# Fitting a minibinder to a bacterial reductase

How can a small helical protein cover exposed hydrophobic side chains while also satisfying the charges beside them? This site on bacterial NADPH-dependent 7-cyano-7-deazaguanine reductase posed that problem. Its strands offered phenylalanine, proline and valine, bordered by glutamate, aspartate and arginine. Burying nonpolar surface is generally favorable, whereas burying a charge without a partner is costly.

Target sequence: MPTQPSRDLQTFPNPKPGRPFEIAMECPEFTCVCPMTGQPDFATIRLRYVPAERCVELKSLKLYLWSFRDEGTFHEAVTNRICDDLVAALAPRWIEVVGDFAVRGGIHTVVTARHGERPAGV

Starting binder, 92 residues: RSWIEQLGELLEKYGKENVDAKFLYRIHKWLYREAKKAGGDDVPPSVFSKQEVKILLRIFERVEDFIEDPRDRRLYRRLKRRFRRRFAPVLR

Predicted complex (target, then binder):
């Protein structure tokens, strides 16, 4: 069976739970659909988080982000949805999800969603 | 039939098993609508930015690697070149 997009985020144990550290990921091929026009919306999703018990597995994150390719959604909604889903899967100490959307109609939209409190010194 | 329609037919076949092909099939549907709005068989190159064309071309390459049938692969390569040629002004 070919690999399919999935909203199921896989995780693995944090290898260093006693010392806070930040993971930063950049996902430049994110796409969804403008619900008003049907136009493809391209974005770079920038994810930064400080794990608690779990880290997100990269292949599942890729398939998770691809699951939005056919979805009509507003920039604000999808960025917050990604943040909420990652919070549910990871329960991180802190997370920031930035949706940096391609310019459309002369407007560059950047959406930032955050959850938790960033540990001091990270 | 336009190159956009030919691309769609081929991508629909492979979109059942390849998520990038399914995505490009959706892109072709939007391109078809944009071509009709422009009154023809082709789209204005400005419908995508340089960065968006680069992303789409990378995805085109991954789909090509999936296509094993020699006739389909030859046709796909021709359609990929047609896409690249259409958006060449944006890439410069």
């Amino acid at each position: 069976m070919p690999t399919q997009p999935s909203r199921d985020l896989q995780t693995f144990p944090n290898p260093k739970p006693g010392r806070p550290f930040e993971i930063a990921m950049e996902c430049p091929e994110f796409t969804c659909v403008c619900p008003m026009t049907g136009q493809p919306d391209f974005a770079t999703i920038r994810l930064r988080y400080v794990p608690a018990e779990r880290c997100v597995e990269l292949k599942s994150l890729k398939l998770y982000l691809w699951s939005f390719r056919d979805e009509g959604t507003f920039h604000e909604a999808v960025t917050n949805r990604i943040c909420d889903d990652l919070v549910a899967a990871l329960a991180p100490r802190w997370i920031e999800v930035v949706g940096d959307f391609a310019v459309r109609g002369g407007i560059h939209t950047v959406v930032t969603a955050r959850h938790g409190e960033r540990p001091a010194g990270v | 039939r336009s190159w956009i329609e030919q691309l769609g037919e081929l991508l629909e076949k492979y979109g059942k098993e390849n998520v990038d092909a399914k995505f490009l099939y959706r892109i072709h549907k939007w391109l078809y609508r944009e071509a009709k709005k422009a009154g023809g068989d082709d789209v204005p190159p400005s419908v995508f930015s340089k960065q968006e064309v680069k992303i789409l071309l990378r995805i085109f390459e991954r789909v090509e690697d999936f296509i094993e049938d020699p006739r389909d692969r030859r046709l796909y390569r021709r359609l990929k070149r047609r896409f690249r040629r259409r958006f060449a002004p944006v890439l410069r």

In the starting model, binder helix 2 placed F23, I27 and W30 on the target's strands, while its D20 paired with target R69 and its K22 and R26 with target D70. Binder F48, in a loop, joined E52, I55 and L56 of helix 3 around target F42.

Nothing was measured in a lab: the structures were predicted, and each effect was judged from the computed interface. A script chose the substitutions, and each mutant was built from and compared with the current lead, initially the starting design.

## 1. Q51W and D65F

Predicted affinity rose sharply with Q51W and D65F. Neither helix 3 position had previously held a steady target contact. W51 now lay against target F42 and A43 and hydrogen-bonded to the backbone of target P28, while F65 reached target P2. Both rings plausibly buried more nonpolar surface, though their contributions could not be separated. This mutant became the current lead, carrying both substitutions forward.

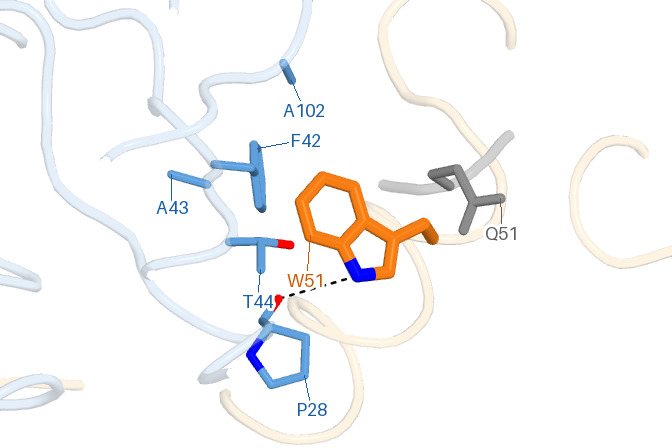
Q51W, with the old side chain in gray, the new one in orange, and target P28, F42, A43, T44 and A102 in blue. Each close-up shows one of several predicted models, with close polar atoms joined by dashes; the text follows the consensus of the predictions, so the two can differ.

## 2. K22H and R62M

K22H with R62M was predicted to be very damaging. In the lead, K22 formed a salt bridge with target D70, and R62 of helix 3 rested on target W66. The mutant could not be placed reliably, so its contacts were unknown. Histidine, being shorter and mostly neutral, may have sacrificed the salt bridge.

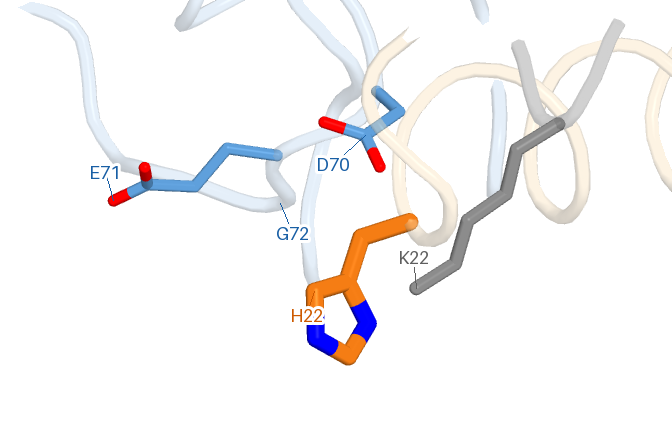
K22H overlaid on the lead's pose, near target D70, E71 and G72.

## 3. E52I and I55P

A large predicted loss followed E52I and I55P. Both original residues touched target F42, and I55 also met target E29. No dependable binding geometry emerged. Proline lacks the backbone NH needed for helical hydrogen bonding and may have distorted helix 3.

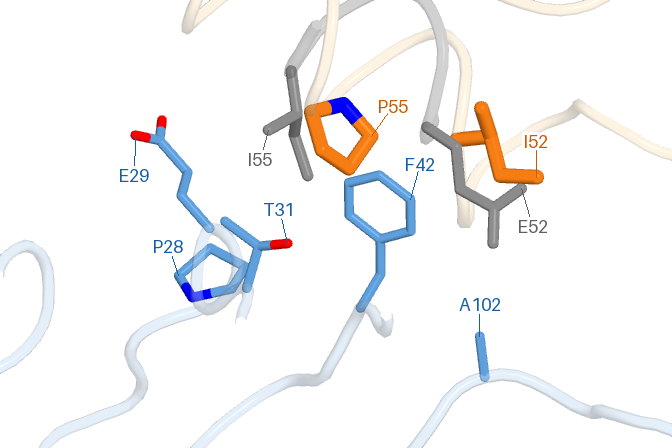
I55P and E52I beside target E29, T31 and F42.

## 4. L56F and F65A

L56F and F65A were predicted to weaken binding greatly. L56 had adjoined target F42, and F65 had covered target P2. The new arrangement was uncertain, but phenylalanine might have crowded the first contact while alanine fell short of the second.

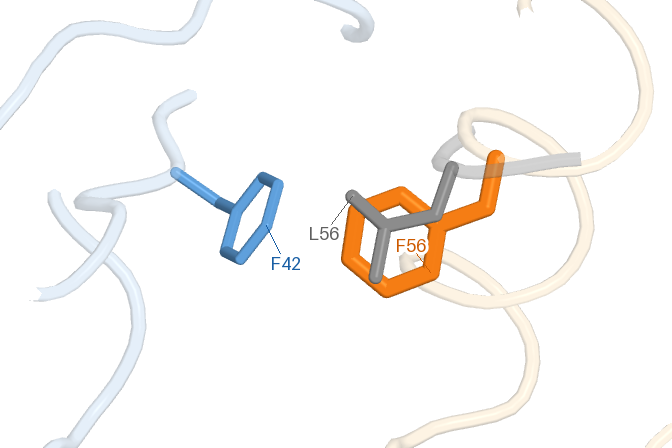
L56F next to target F42.

## 5. R26L and W51E

Predicted affinity fell steeply with R26L and W51E. In the lead, R26 and W51 hydrogen-bonded to the target backbone at D70 and P28, respectively. The mutant's position was unresolved. Neither new side chain normally donates a hydrogen bond, and glutamate seemed a poor substitute for a ring against target F42 and A43.

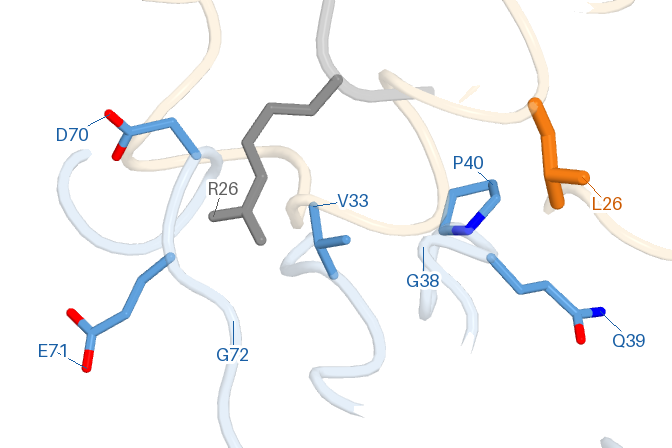
R26L superimposed on the lead's pose, with target V33, P40 and D70.

## 6. W51F and F65R

W51F with F65R gave a predicted loss. F51 still met target F42 and reached A102, but gave up the A43 contact and the hydrogen bond to P28. R65 let go of target P2. Phenylalanine lacks tryptophan's second ring and its NH, so aromatic character alone may have been insufficient, although F65R could also have explained the decline.

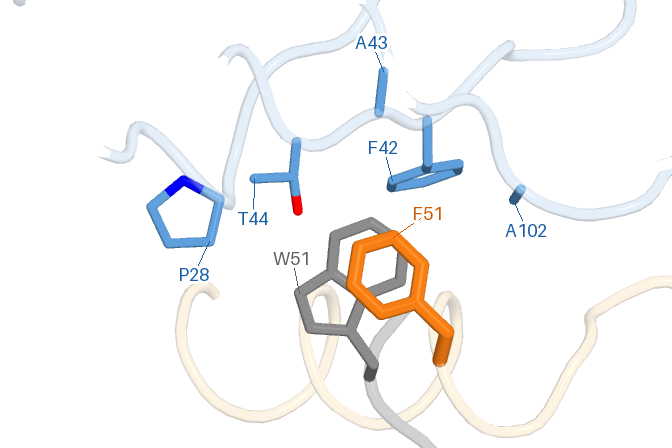
W51F among target P28, F42, A43 and A102.

## 7. R26Y and R62E

R26Y and R62E were predicted to be strongly damaging. R26 had bonded to the backbone of target D70, while R62 lay on target W66, near the like charge of R69. Reversing that charge looked favorable in principle, yet the pair yielded no trustworthy pose, and the cause remained open.

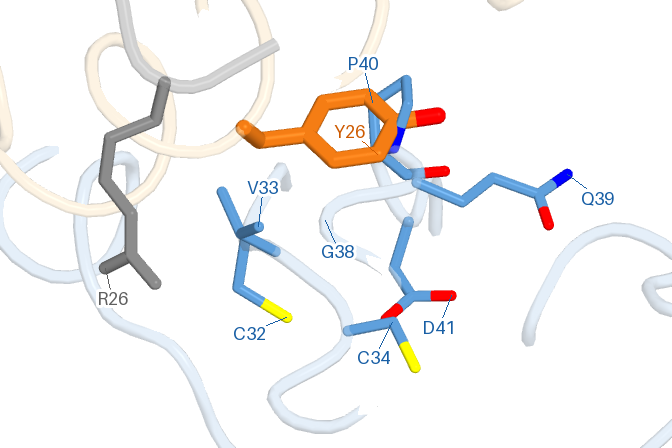
R26Y placed on the lead's pose, near target V33, Q39 and P40.

## 8. F48L and E52Q

F48L and E52Q brought a large predicted loss. F48 had spanned target P40 and F42, with E52 also against F42. Although both substitutions were fairly conservative, the binder's placement became unreliable. Leucine perhaps covered this patch less fully than a flat ring.

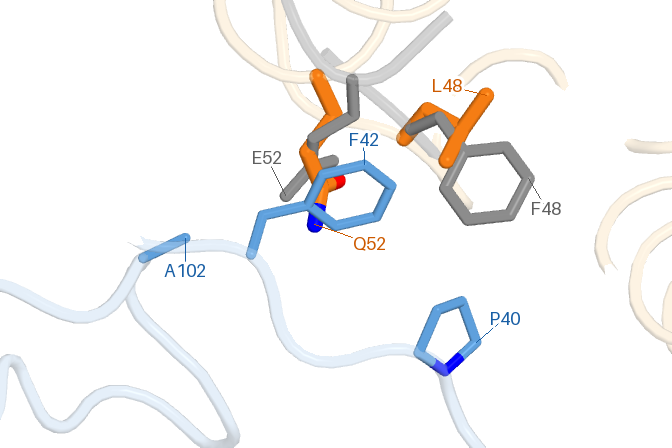
E52Q and F48L with target P40, F42 and A102.

## 9. F23Y and I27R

With F23Y and I27R, predicted affinity fell far below the lead's. F23 had nestled among target T31, V33, P40, R69 and D70, and I27 had leaned on P40. New contacts could not be assigned, but a hydroxyl and a charge may have been costly to bury there.

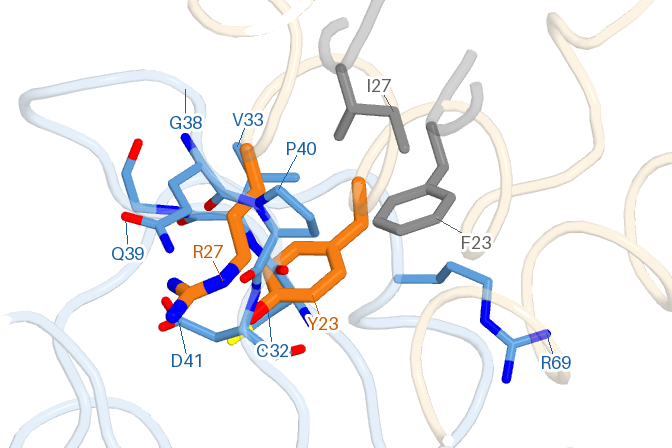
F23Y and I27R overlaid on the lead's pose, beside target V33, P40 and R69.

## 10. F23M and E52I

The pair F23M and E52I was predicted to weaken binding severely. It replaced the ring between the target's strands and R69, and altered a neighbor of target F42. No convincing complex resulted. Both replacements were hydrophobic, suggesting that nonpolar character alone was not enough.

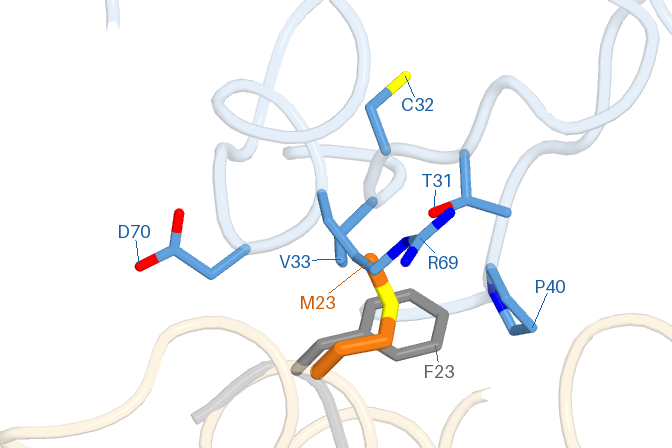
F23M set onto the lead's pose, among target T31, V33, P40 and R69.

## 11. F48M and F65R

F48M with F65R produced a large predicted loss. M48 did not maintain the contacts with target P40 and F42, nor R65 the contact with target P2. Mutant 6 shared F65R and suffered less, suggesting that losing the ring at 48 cost more than shrinking the one at 51.

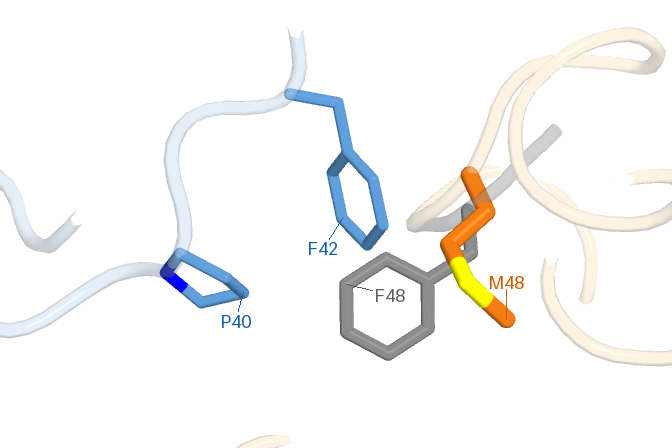
F48M alongside target P40 and F42.

## 12. F23Q and R62F

Predicted affinity dropped heavily after F23Q and R62F. The lead had used F23 against target V33 and P40, among others, and R62 against target W66. The mutant had no clear binding mode. Polar glutamine probably suited the nonpolar patch poorly, though its effect was not isolated.

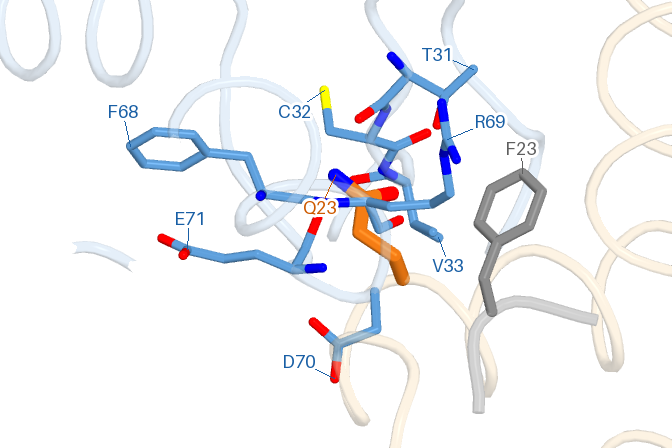
F23Q superimposed on the lead's pose, near target T31, V33, R69 and D70.

## 13. I59D and R62F

I59D with R62F was predicted to be highly damaging. These helix 3 positions had rested against target R69 and W66, respectively. Aspartate might have paired with the arginine, but no reliable pose supported this. Arginine also offers a hydrocarbon stem, which isoleucine may have matched better.

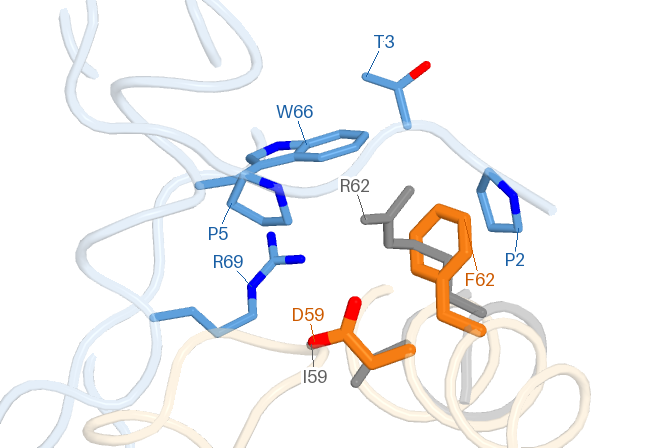
R62F and I59D mapped onto the lead's pose, with target P5, W66 and R69.

## 14. K22T and F23Y

A large predicted loss accompanied K22T and F23Y. T22 lost the salt bridge to target D70. Y23 gained a hydrogen bond to target T31 and touched F42, but left V33, P40 and D70. The new hydrogen bond apparently could not repay the lost packing and charge pairing.

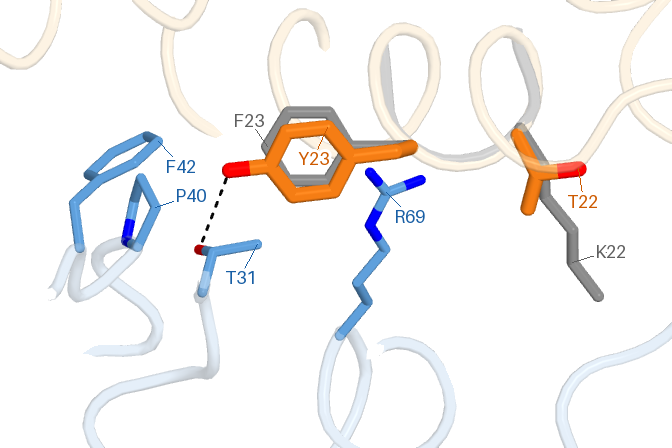
F23Y and K22T near target T31, P40, F42 and R69, with the old binder laid onto the new pose.

## 15. N18L and I27N

N18L and I27N were predicted to weaken binding markedly. Loop residue N18 had only grazed target Q4, whereas I27 sat against target P40. With the new pose uncertain, lost hydrophobic cover for that proline was a plausible but unproven explanation.

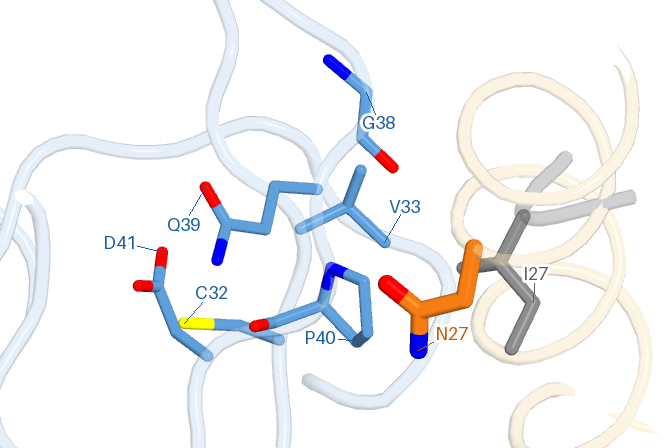
I27N overlaid on the lead's pose, beside target V33, Q39 and P40.

## 16. R58F and F66D

Predicted affinity fell sharply with R58F and F66D, both in helix 3. R58 had formed a salt bridge with target E29, which phenylalanine could not replace. F66 had scarcely reached target M1, so any harm from aspartate might have involved the binder's own fold. The mutant's contacts remained undetermined.

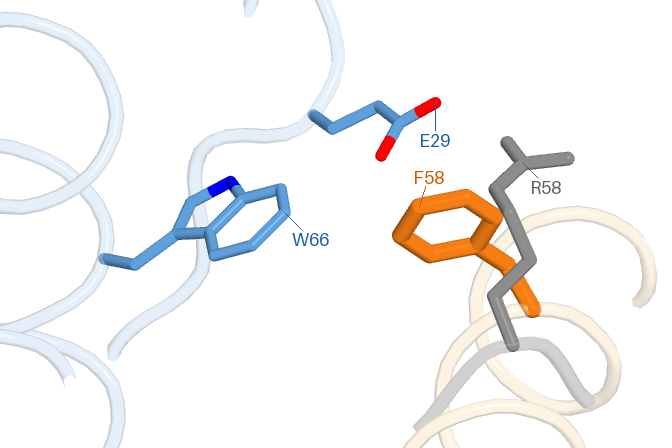
R58F placed on the lead's pose, near target E29 and W66.

## 17. I27F and I59Q

I27F with I59Q led to a major predicted loss. The isoleucines had contacted target P40 and R69, respectively, and their replacements left the docking unclear. Extra bulk at 27, added polarity at 59, or both could have spoiled the fit.

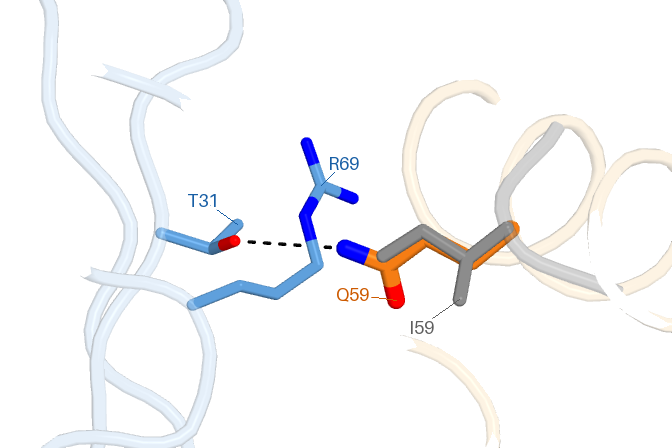
I59Q beside target T31 and R69.

## 18. D20K and F65Y

D20K and F65Y were predicted to be severely damaging. D20 had paired with target R69, and F65 had lain on target P2. Although no secure pose was available, lysine plausibly turned an attraction into a repulsion. The effect of the added hydroxyl at 65 was unknown.

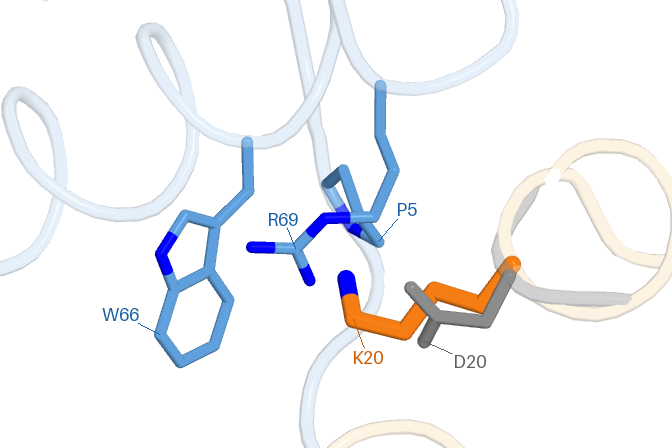
D20K set onto the lead's pose, with target P5, W66 and R69.

## 19. R26K and R33K

R26K and R33K, both in helix 2, gave a predicted gain. K26 kept the hydrogen bond to the backbone of target D70 and added packing and a salt bridge with that residue. K33 lost the arginine's bond to the backbone of target T37. A better fit at D70 was the likelier explanation, though neither substitution was tested alone. This mutant became the current lead.

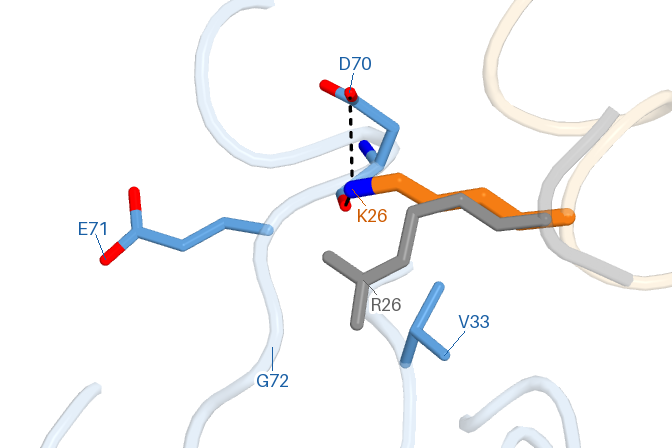
R26K near target V33, D70, E71 and G72.

## What the predictions favored

The best design carried R26K, R33K, Q51W and D65F, and its predicted binding was far better than that of the start.

Final sequence: RSWIEQLGELLEKYGKENVDAKFLYKIHKWLYKEAKKAGGDDVPPSVFSKWEVKILLRIFERVEFFIEDPRDRRLYRRLKRRFRRRFAPVLR

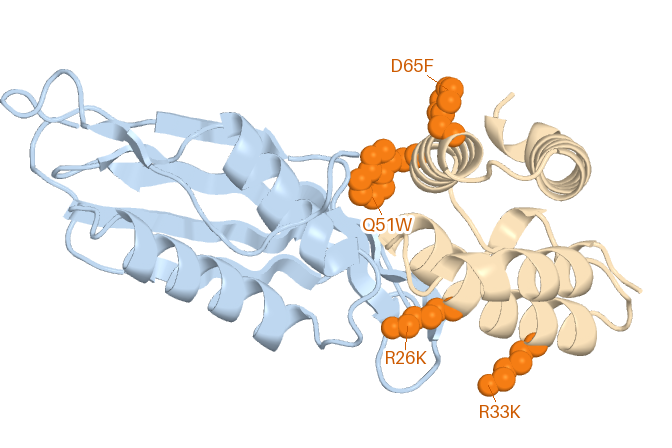
The final complex, with the target in pale blue, the binder in pale orange and side chains changed from the start as orange spheres.

The predictions favored aromatic cover for the target's strands: binder F23 against target T31, V33 and P40, W30 over target G38 to P40, F48 across target P40 and F42, and W51 on target F42 and A43. Aliphatic V19, I27, I55, L56 and I59 on the binder filled in around these rings, and E52 also lay against target F42. Binder F65 was retained, but its contact with target P2 was not among the final model's steady ones.

At the rim, the favored charges were complementary: an acid at binder 20 for target R69, lysines at 22 and 26 for target D70, and arginine at 58 for target E29.

The predictions disfavored mutants that removed interface rings, made nonpolar contacts polar, discarded salt bridges or put proline in helix 3. Every mutant replacing binder R62 also fared badly, despite that residue's proximity to a like charge. Because substitutions always came in pairs, these preferences for individual positions remained inferences.